# A minibinder against NusB

The starting design is a 64-residue minibinder that sets three helices against the transcription antitermination protein NusB from Betaproteobacteria. All structures and binding effects described here are computed predictions, and none has been measured.

Target sequence: MAHPQPPAKTKPDLQPSSPPDGAARATRASKGSSRSARRRARELALQGLYQWLLAGRDAATIQAQPLDDGEALAGADAAHYRELLNGAIDHAEELRARFAPHLDRAVGTLSPVEHAILLIATYELQYRLEIPYRVVINEAVELAKSFGGTDGFRYVNGVLDKVAAGLRATEVAARG

Starting design: MAENMSKEERYRFILDFFEKPGDSGGNSDQVERIERLLEDPDAASEEDERYVDRNFDLFLPALQ

In silico complex, binder last:
Amino acid sequence: MAHPQPPAKTKPDLQPSSPPDGAARATRASKGSSRSARRRARELALQGLYQWLLAGRDAATIQAQPLDDGEALAGADAAHYRELLNGAIDHAEELRARFAPHLDRAVGTLSPVEHAILLIATYELQYRLEIPYRVVINEAVELAKSFGGTDGFRYVNGVLDKVAAGLRATEVAARG
Amino acid sequence: MAENMSKEERYRFILDFFEKPGDSGGNSDQVERIERLLEDPDAASEEDERYVDRNFDLFLPALQ
Repeated sequence: MAHPQPPAKTKPDLQPSSPPDGAARATRASKGSSRSARRRARELALQGLYQWLLAGRDAATIQAQPLDDGEALAGADAAHYRELLNGAIDHAEELRARFAPHLDRAVGTLSPVEHAILLIATYELQYRLEIPYRVVINEAVELAKSFGGTDGFRYVNGVLDKVAAGLRATEVAARG
Repeated sequence: MAENMSKEERYRFILDFFEKPGDSGGNSDQVERIERLLEDPDAASEEDERYVDRNFDLFLPALQ
């Protein structure tokens, strides 16, 4: 019998999904391409990590595939993609050590999509301090909605809330 | 679409992709999601269609 993911342990009903007045990302005058370009980079990193986790293909082979003249990388932030893919692979044991204590199961039993998402997001929380932790978590949740199972995004959100409390303690406390 | 796949054909293609790593290869939640769509393909929501399209687009190159 399959083990369903327990939903109730991860968060209260109190969700900080309501944007602050005038601070929602849709209200910024920033170029949508910059946000879209990083989102696309995360998707490509997910694809590469998925292959790495299942097939064991080396990072250089995976990295080379979407690096031609921008067609596969159209709309993607190539530098961000390379950093996420290579960084997640190079730091995989460290990143797993950061999120594994917050899982309800062994790391080896995660779906490859959820595993890849947790690697990407934990890398950003640890090493991309200029990206706000809420942005990192929101982007991970969006990946889980797009590529995971029906309710996997709730599990991802709950795990990453706890990871961020450790890796971004000052930032999390400032938000309250 | 390149081959004018029906909704059922697209769902079965993505289902096969998720099942290829082995029956218990960790994709059981995605498999269950697609299996529900196969029960009534014409009732699929806009969100369901987007899910299929996104997975098809992201992972199709890896299937060649």

Binder helix 3 lays L58 and F59 along a target helix bearing E43, Q47 and Y50, while its Y51, R54 and N55 gather around target S146 and F147. From helix 2, Q30 and R33 hydrogen-bond to the target backbone at F147 and G148, where a helix gives way to a loop. Helix 1 rests F17 on target Y50 and P21 on target L54. Every edit below is in the binder, and each variant is built on and compared with the baseline, the best design so far.

1. N27A ranks lower, so the starting design remains the baseline. In helix 2, the asparagine amide hydrogen-bonds to target Y50. Alanine cannot form that bond and only grazes target S111. Binder R33 also loses its contacts with target G148 and T150, so the cost may extend beyond the edited site.

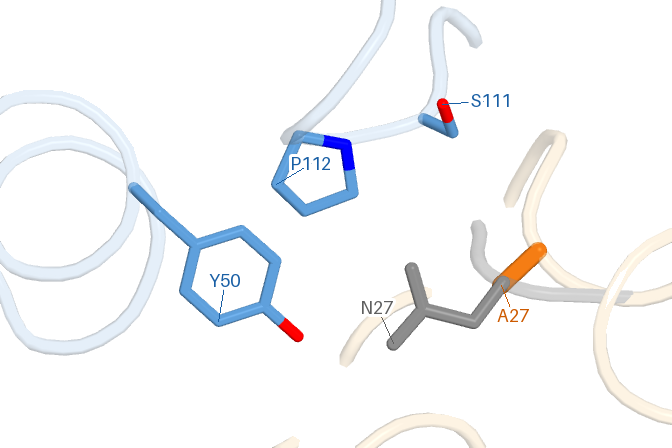
N27A, with the old side chain in gray, the new one in orange and target Y50, S111 and P112 in blue. Here and below, any dashes link polar atoms that lie close in one sampled model; the text goes by what most predictions agree on, which may be fewer bonds.

2. With Q30M+Y51F, the modelled interface deteriorates sharply, and the pair is dropped. Q30 in helix 2 and Y51 in helix 3 hydrogen-bond to the backbone of target F147 and G148, respectively. The replacements keep similar bulk but lack the amide and hydroxyl. Losing those bonds is a plausible cause, though the variant cannot be placed reliably on the target and neither edit is isolated.

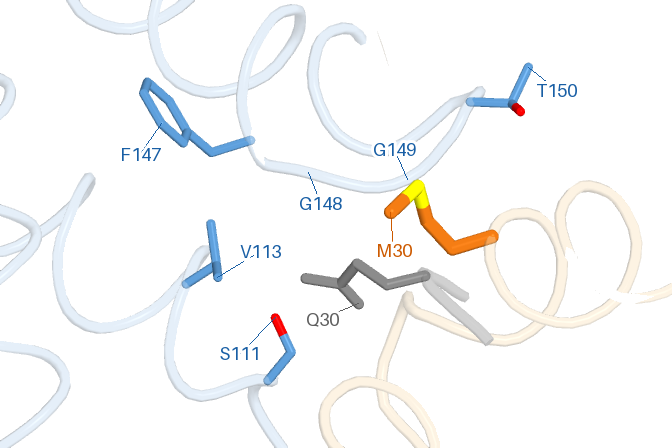
Q30M with target S111, V113, F147, G148, G149 and T150.

3. P21K+R54V is predicted to impair binding severely and is not kept. In the baseline, P21 of helix 1 leans on target L54, while R54 of helix 3 forms a salt bridge with target E43 and a hydrogen bond with S146. Valine has neither the charge nor the reach for these bonds, and lysine brings a charge to a nonpolar contact. Either could matter, and there is no dependable model of the complex to inspect.

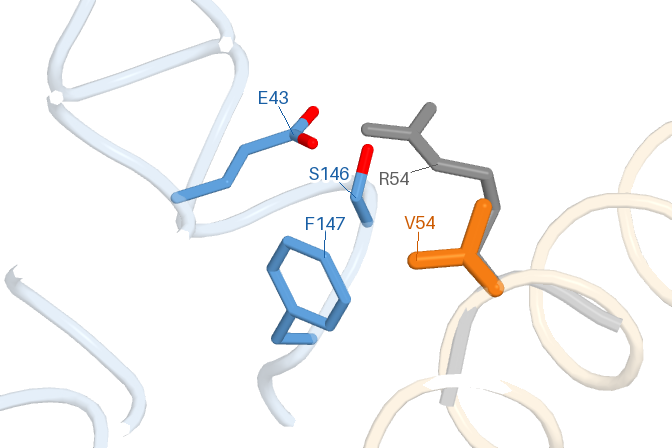
R54V with target E43, S146 and F147, the variant overlaid on the earlier design's pose.

4. A62L makes the modelled interaction stronger and enters the baseline. Near the end of helix 3, alanine scarcely reaches target Q51, whereas leucine lies against both Q47 and Q51. The larger side chain probably fills spare room beside the glutamines' methylene groups, outweighing the loss of binder F59's contact with target Q47.

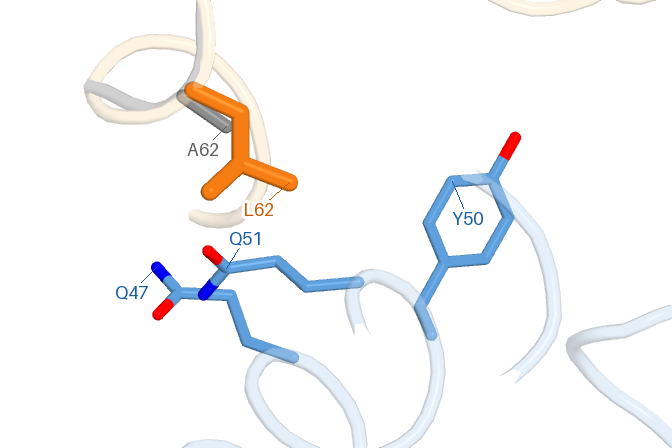
A62L with target Q47, Y50 and Q51.

5. P21A weakens the modelled interaction and is set aside. Alanine still meets target L54, as proline does, so the local contact does not explain the result. Further off, binder Q30 loses its hydrogen bond to the backbone of target F147, which may reflect a small shift in how the binder sits.

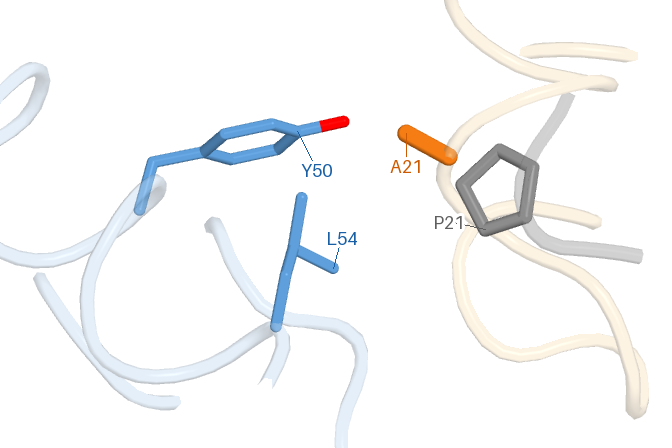
P21A with target Y50 and L54.

6. P21G+N27S ranks far lower, leaving the baseline as it is. Glycine only brushes target L54 and its neighbours, and the shorter serine misses the hydrogen bond to target Y50. Binder G26 gains a backbone-to-backbone bond with target T109, but binder R33 loses its bond to G148. Trimming two contacting side chains, along with glycine's added flexibility, may loosen this part of the interface.

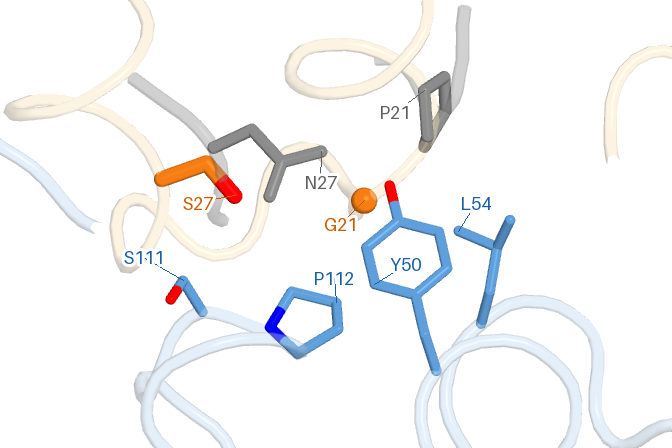
N27S and P21G with target Y50, L54, S111 and P112.

7. G26S+R54K leaves predicted binding about the same and is not adopted. Serine at position 26 in helix 2 stays, like glycine, at the fringe of target S111 and P112. Lysine preserves the salt bridge to target E43 and the packing against S146 and F147, but gives up the hydrogen bond to S146. That bond may be dispensable, although the two edits could also offset each other.

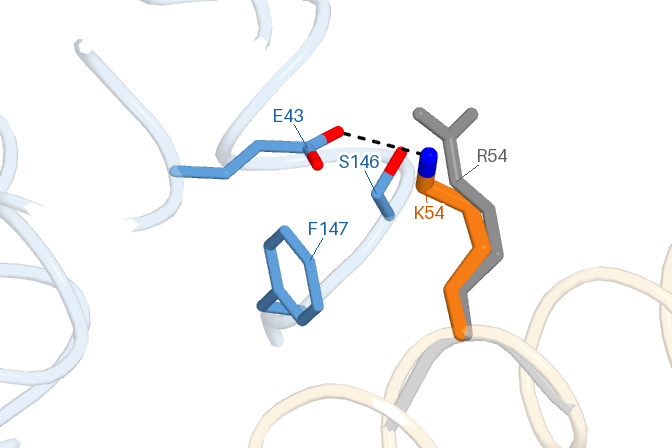
R54K with target E43, S146 and F147.

8. Under F17L+R33D+L58Q, the modelled interaction gets much weaker, and all three edits are discarded. No trustworthy placement emerges, so only the old contacts offer clues. F17L takes an aromatic ring away from target Y50. R33D swaps a long donor, bonded to the backbone of target G148, for a short acid. L58Q puts a polar amide where leucine meets target L46 and F147. Each is a plausible contributor.

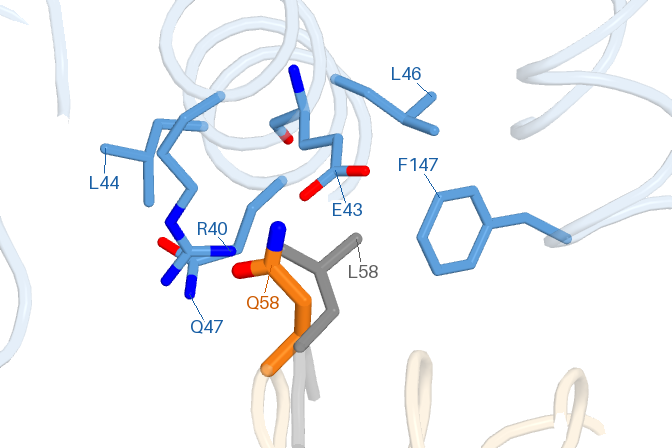
L58Q with target R40, E43, L44, L46, Q47 and F147, the variant overlaid on the earlier design's pose.

9. R54K+F56L is predicted to improve binding, and both edits join A62L in the baseline. Lysine again keeps the salt bridge to target E43. Position 56, also in helix 3, has no lasting target contact with either side chain, but its neighbour D57 gains a salt bridge with target R40. A subtle reseating of the helix could account for this, though neither edit can be credited alone.

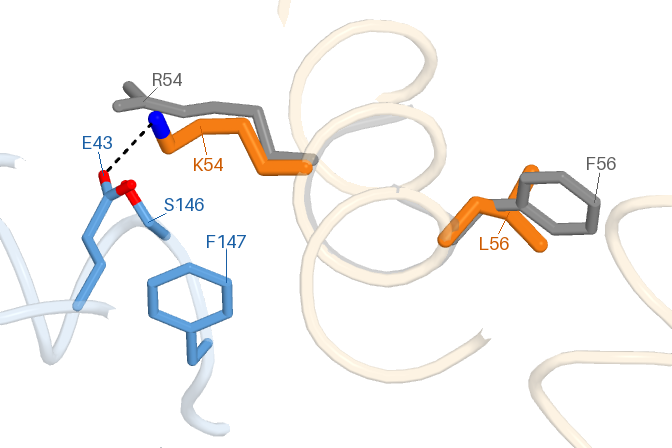
R54K and F56L with target E43, S146 and F147, the old binder overlaid on the new pose.

10. With F59H, the modelled interface deteriorates greatly, and the baseline keeps phenylalanine. This helix 3 ring rests on target Y50, whereas histidine leaves Y50 and only skims Q47. Binder L58 also slips off target L46. The smaller, more polar ring appears to be a poor substitute in this hydrophobic patch.

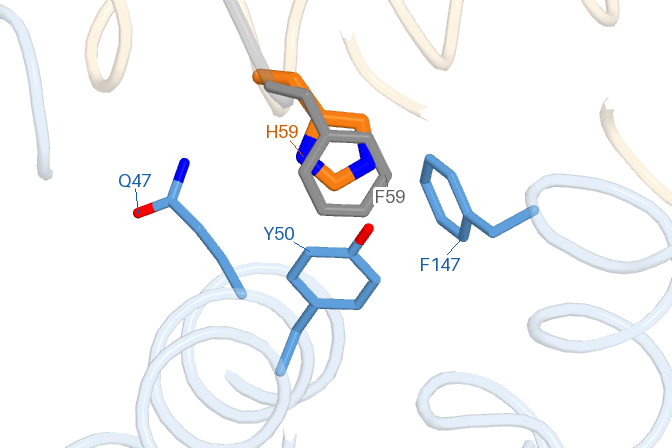
F59H with target Q47, Y50 and F147.

11. P21A, now on the baseline carrying R54K+F56L, again ranks lower and is not retained. Contact with target L54 persists, and the contacts offer no explanation. Proline's restraint on the backbone may be what is missed.

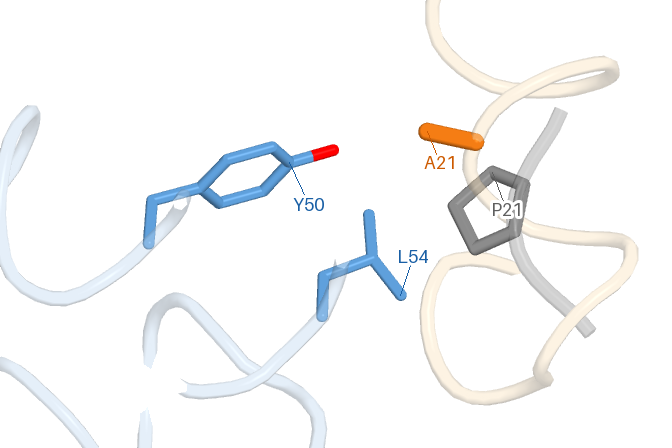
P21A beside target Y50 and L54.

12. With P21A+G25P+L58F, the modelled interface improves, and all three edits pass into the baseline. Phenylalanine at 58 gives up target E43 and L44 but reaches Y50, while keeping L46, Q47, F147 and its backbone hydrogen bond to Q47. In helix 2, G25 has only a glancing contact with target P112, whereas proline settles against R105. A21 now touches target P112 as well as L54. Binder S24 and N27 engage target S111, binder F17 and N27 leave Y50, and binder D29 no longer sits near the like charge of target E114. Because P21A alone ranks lower, the gain probably depends on the larger ring, a stiffer helix 2 or the combination.

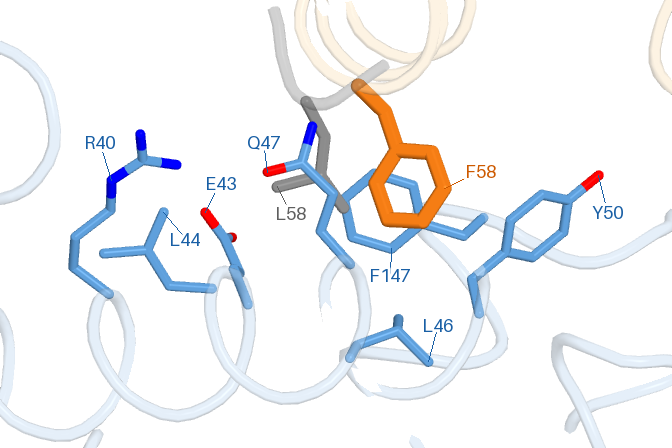
L58F with target R40, E43, L44, L46, Q47, Y50 and F147.

13. F59H, this time next to F58, is predicted to impair binding heavily and is rejected. Histidine does stay against target Y50, which suggests that contact alone is not enough and that the ring's hydrophobic character matters. In helix 2, binder D29 loses hydrogen bonds to the backbone of target T150 and D151, though it also escapes the nearby charge of D151.

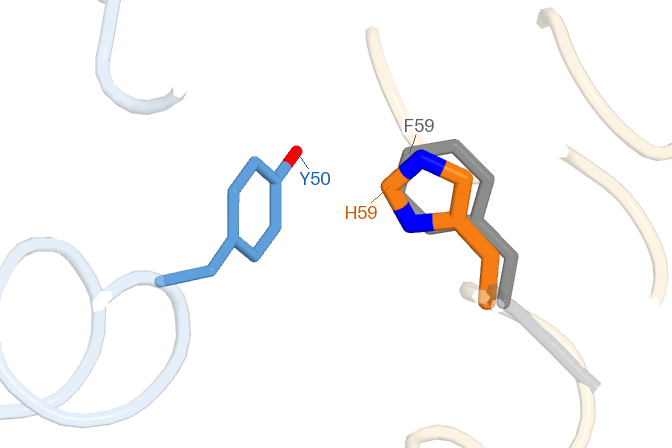
F59H with target Y50.

14. G26S+D42E ranks far below the baseline and is dropped. Serine gains packing against target L110 and S111 and a hydrogen bond to the L110 backbone. In exchange, binder S24, P25 and D29 lose their contacts with target S111, R105 and T150, respectively. Loop position 42 makes no stable target contact with either acid. G26S also appears in the roughly neutral variant 7, so any crowding by serine may be specific to the arrangement around P25, and an indirect effect of D42E remains possible.

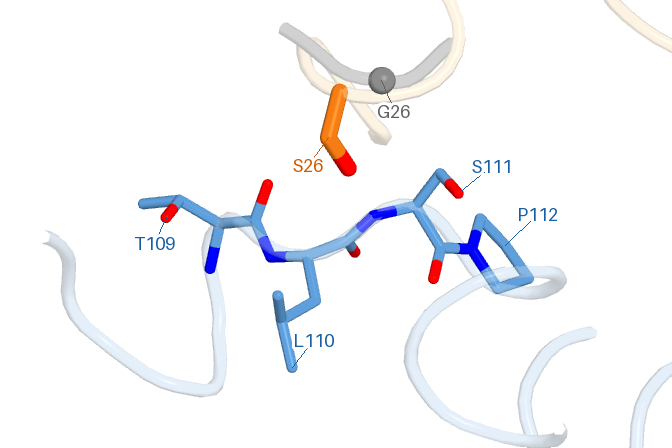
G26S with target T109, L110, S111 and P112, the old binder overlaid on the new pose.

15. E19K+F59H gives a much weaker modelled interaction, and the baseline stands. Position 19 in helix 1 has no persistent target contact with either charge. Histidine remains on target Y50, but binder A21, S24 and P25 lose contacts with target P112, S111 and R105. Given variant 13, F59H could be sufficient to explain the drop.

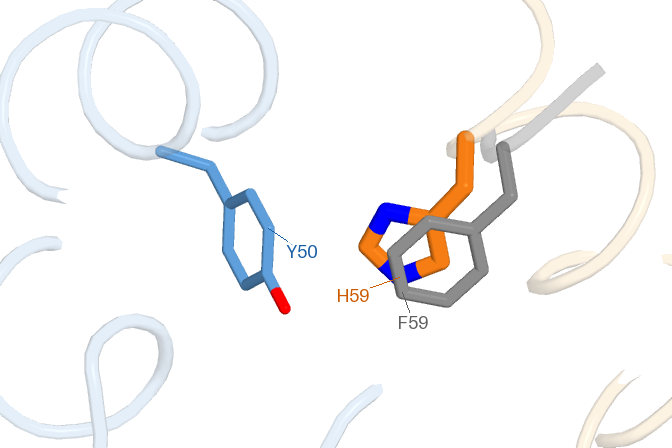
F59H beside target Y50.

16. For F59H+L63V, the modelled interface deteriorates markedly, and neither edit is kept. Position 63, in the binder's tail, makes no consistent target contact before or after. Histidine again touches target Y50 while the same three contacts with P112, S111 and R105 disappear. The repeated pattern points to the shared F59H edit.

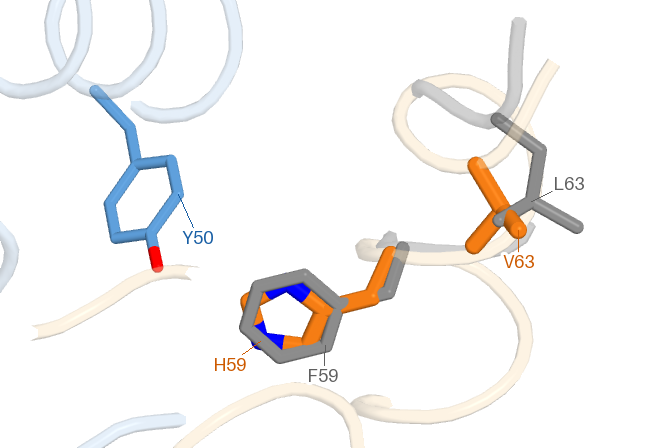
F59H and L63V with target Y50.

## The final design

The best design overall is variant 12, which carries P21A+G25P+R54K+F56L+L58F+A62L. It ranks far higher than the starting design, and its interface is predicted with confidence.

Final sequence: MAENMSKEERYRFILDFFEKAGDSPGNSDQVERIERLLEDPDAASEEDERYVDKNLDFFLPLLQ

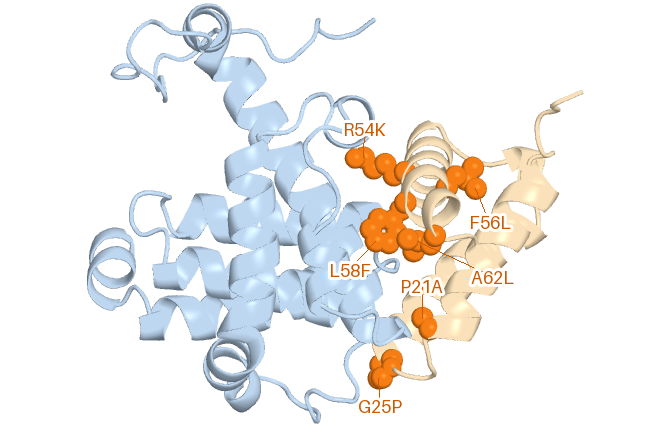
The final complex, with the target in pale blue, the binder in pale orange and side chains that differ from the start as orange spheres.

## What NusB wants from a binder

The predictions favor large hydrophobic side chains on helix 3, facing target L46, Q47, Y50, Q51 and F147. Binder F58, F59 and L62 all meet target Y50. Single edits support phenylalanine over histidine at 59 and leucine over alanine at 62, while F58 is supported only in combination. Beside this patch, a long positive side chain at 54, either lysine or arginine, pairs with target E43.

Along target K145 to G152, the favored design offers polar side chains to the exposed backbone through D29, Q30, R33, Y51 and N55, and binder R36 adds a hydrogen bond to target T150. Binder A21, S24, P25 and N27 cover the edge formed by target L54, R105, S111 and P112.

The predictions argue against histidine at 59 and, in the starting design, alanine at 27. Alanine at 21 is favored only alongside G25P+L58F. With less certainty, since the edits come in groups, they also discourage a side chain at 26 next to P25, a polar residue at 58, loss of the positive charge at 54, and removal of the hydrogen-bond donors at 30, 33 and 51.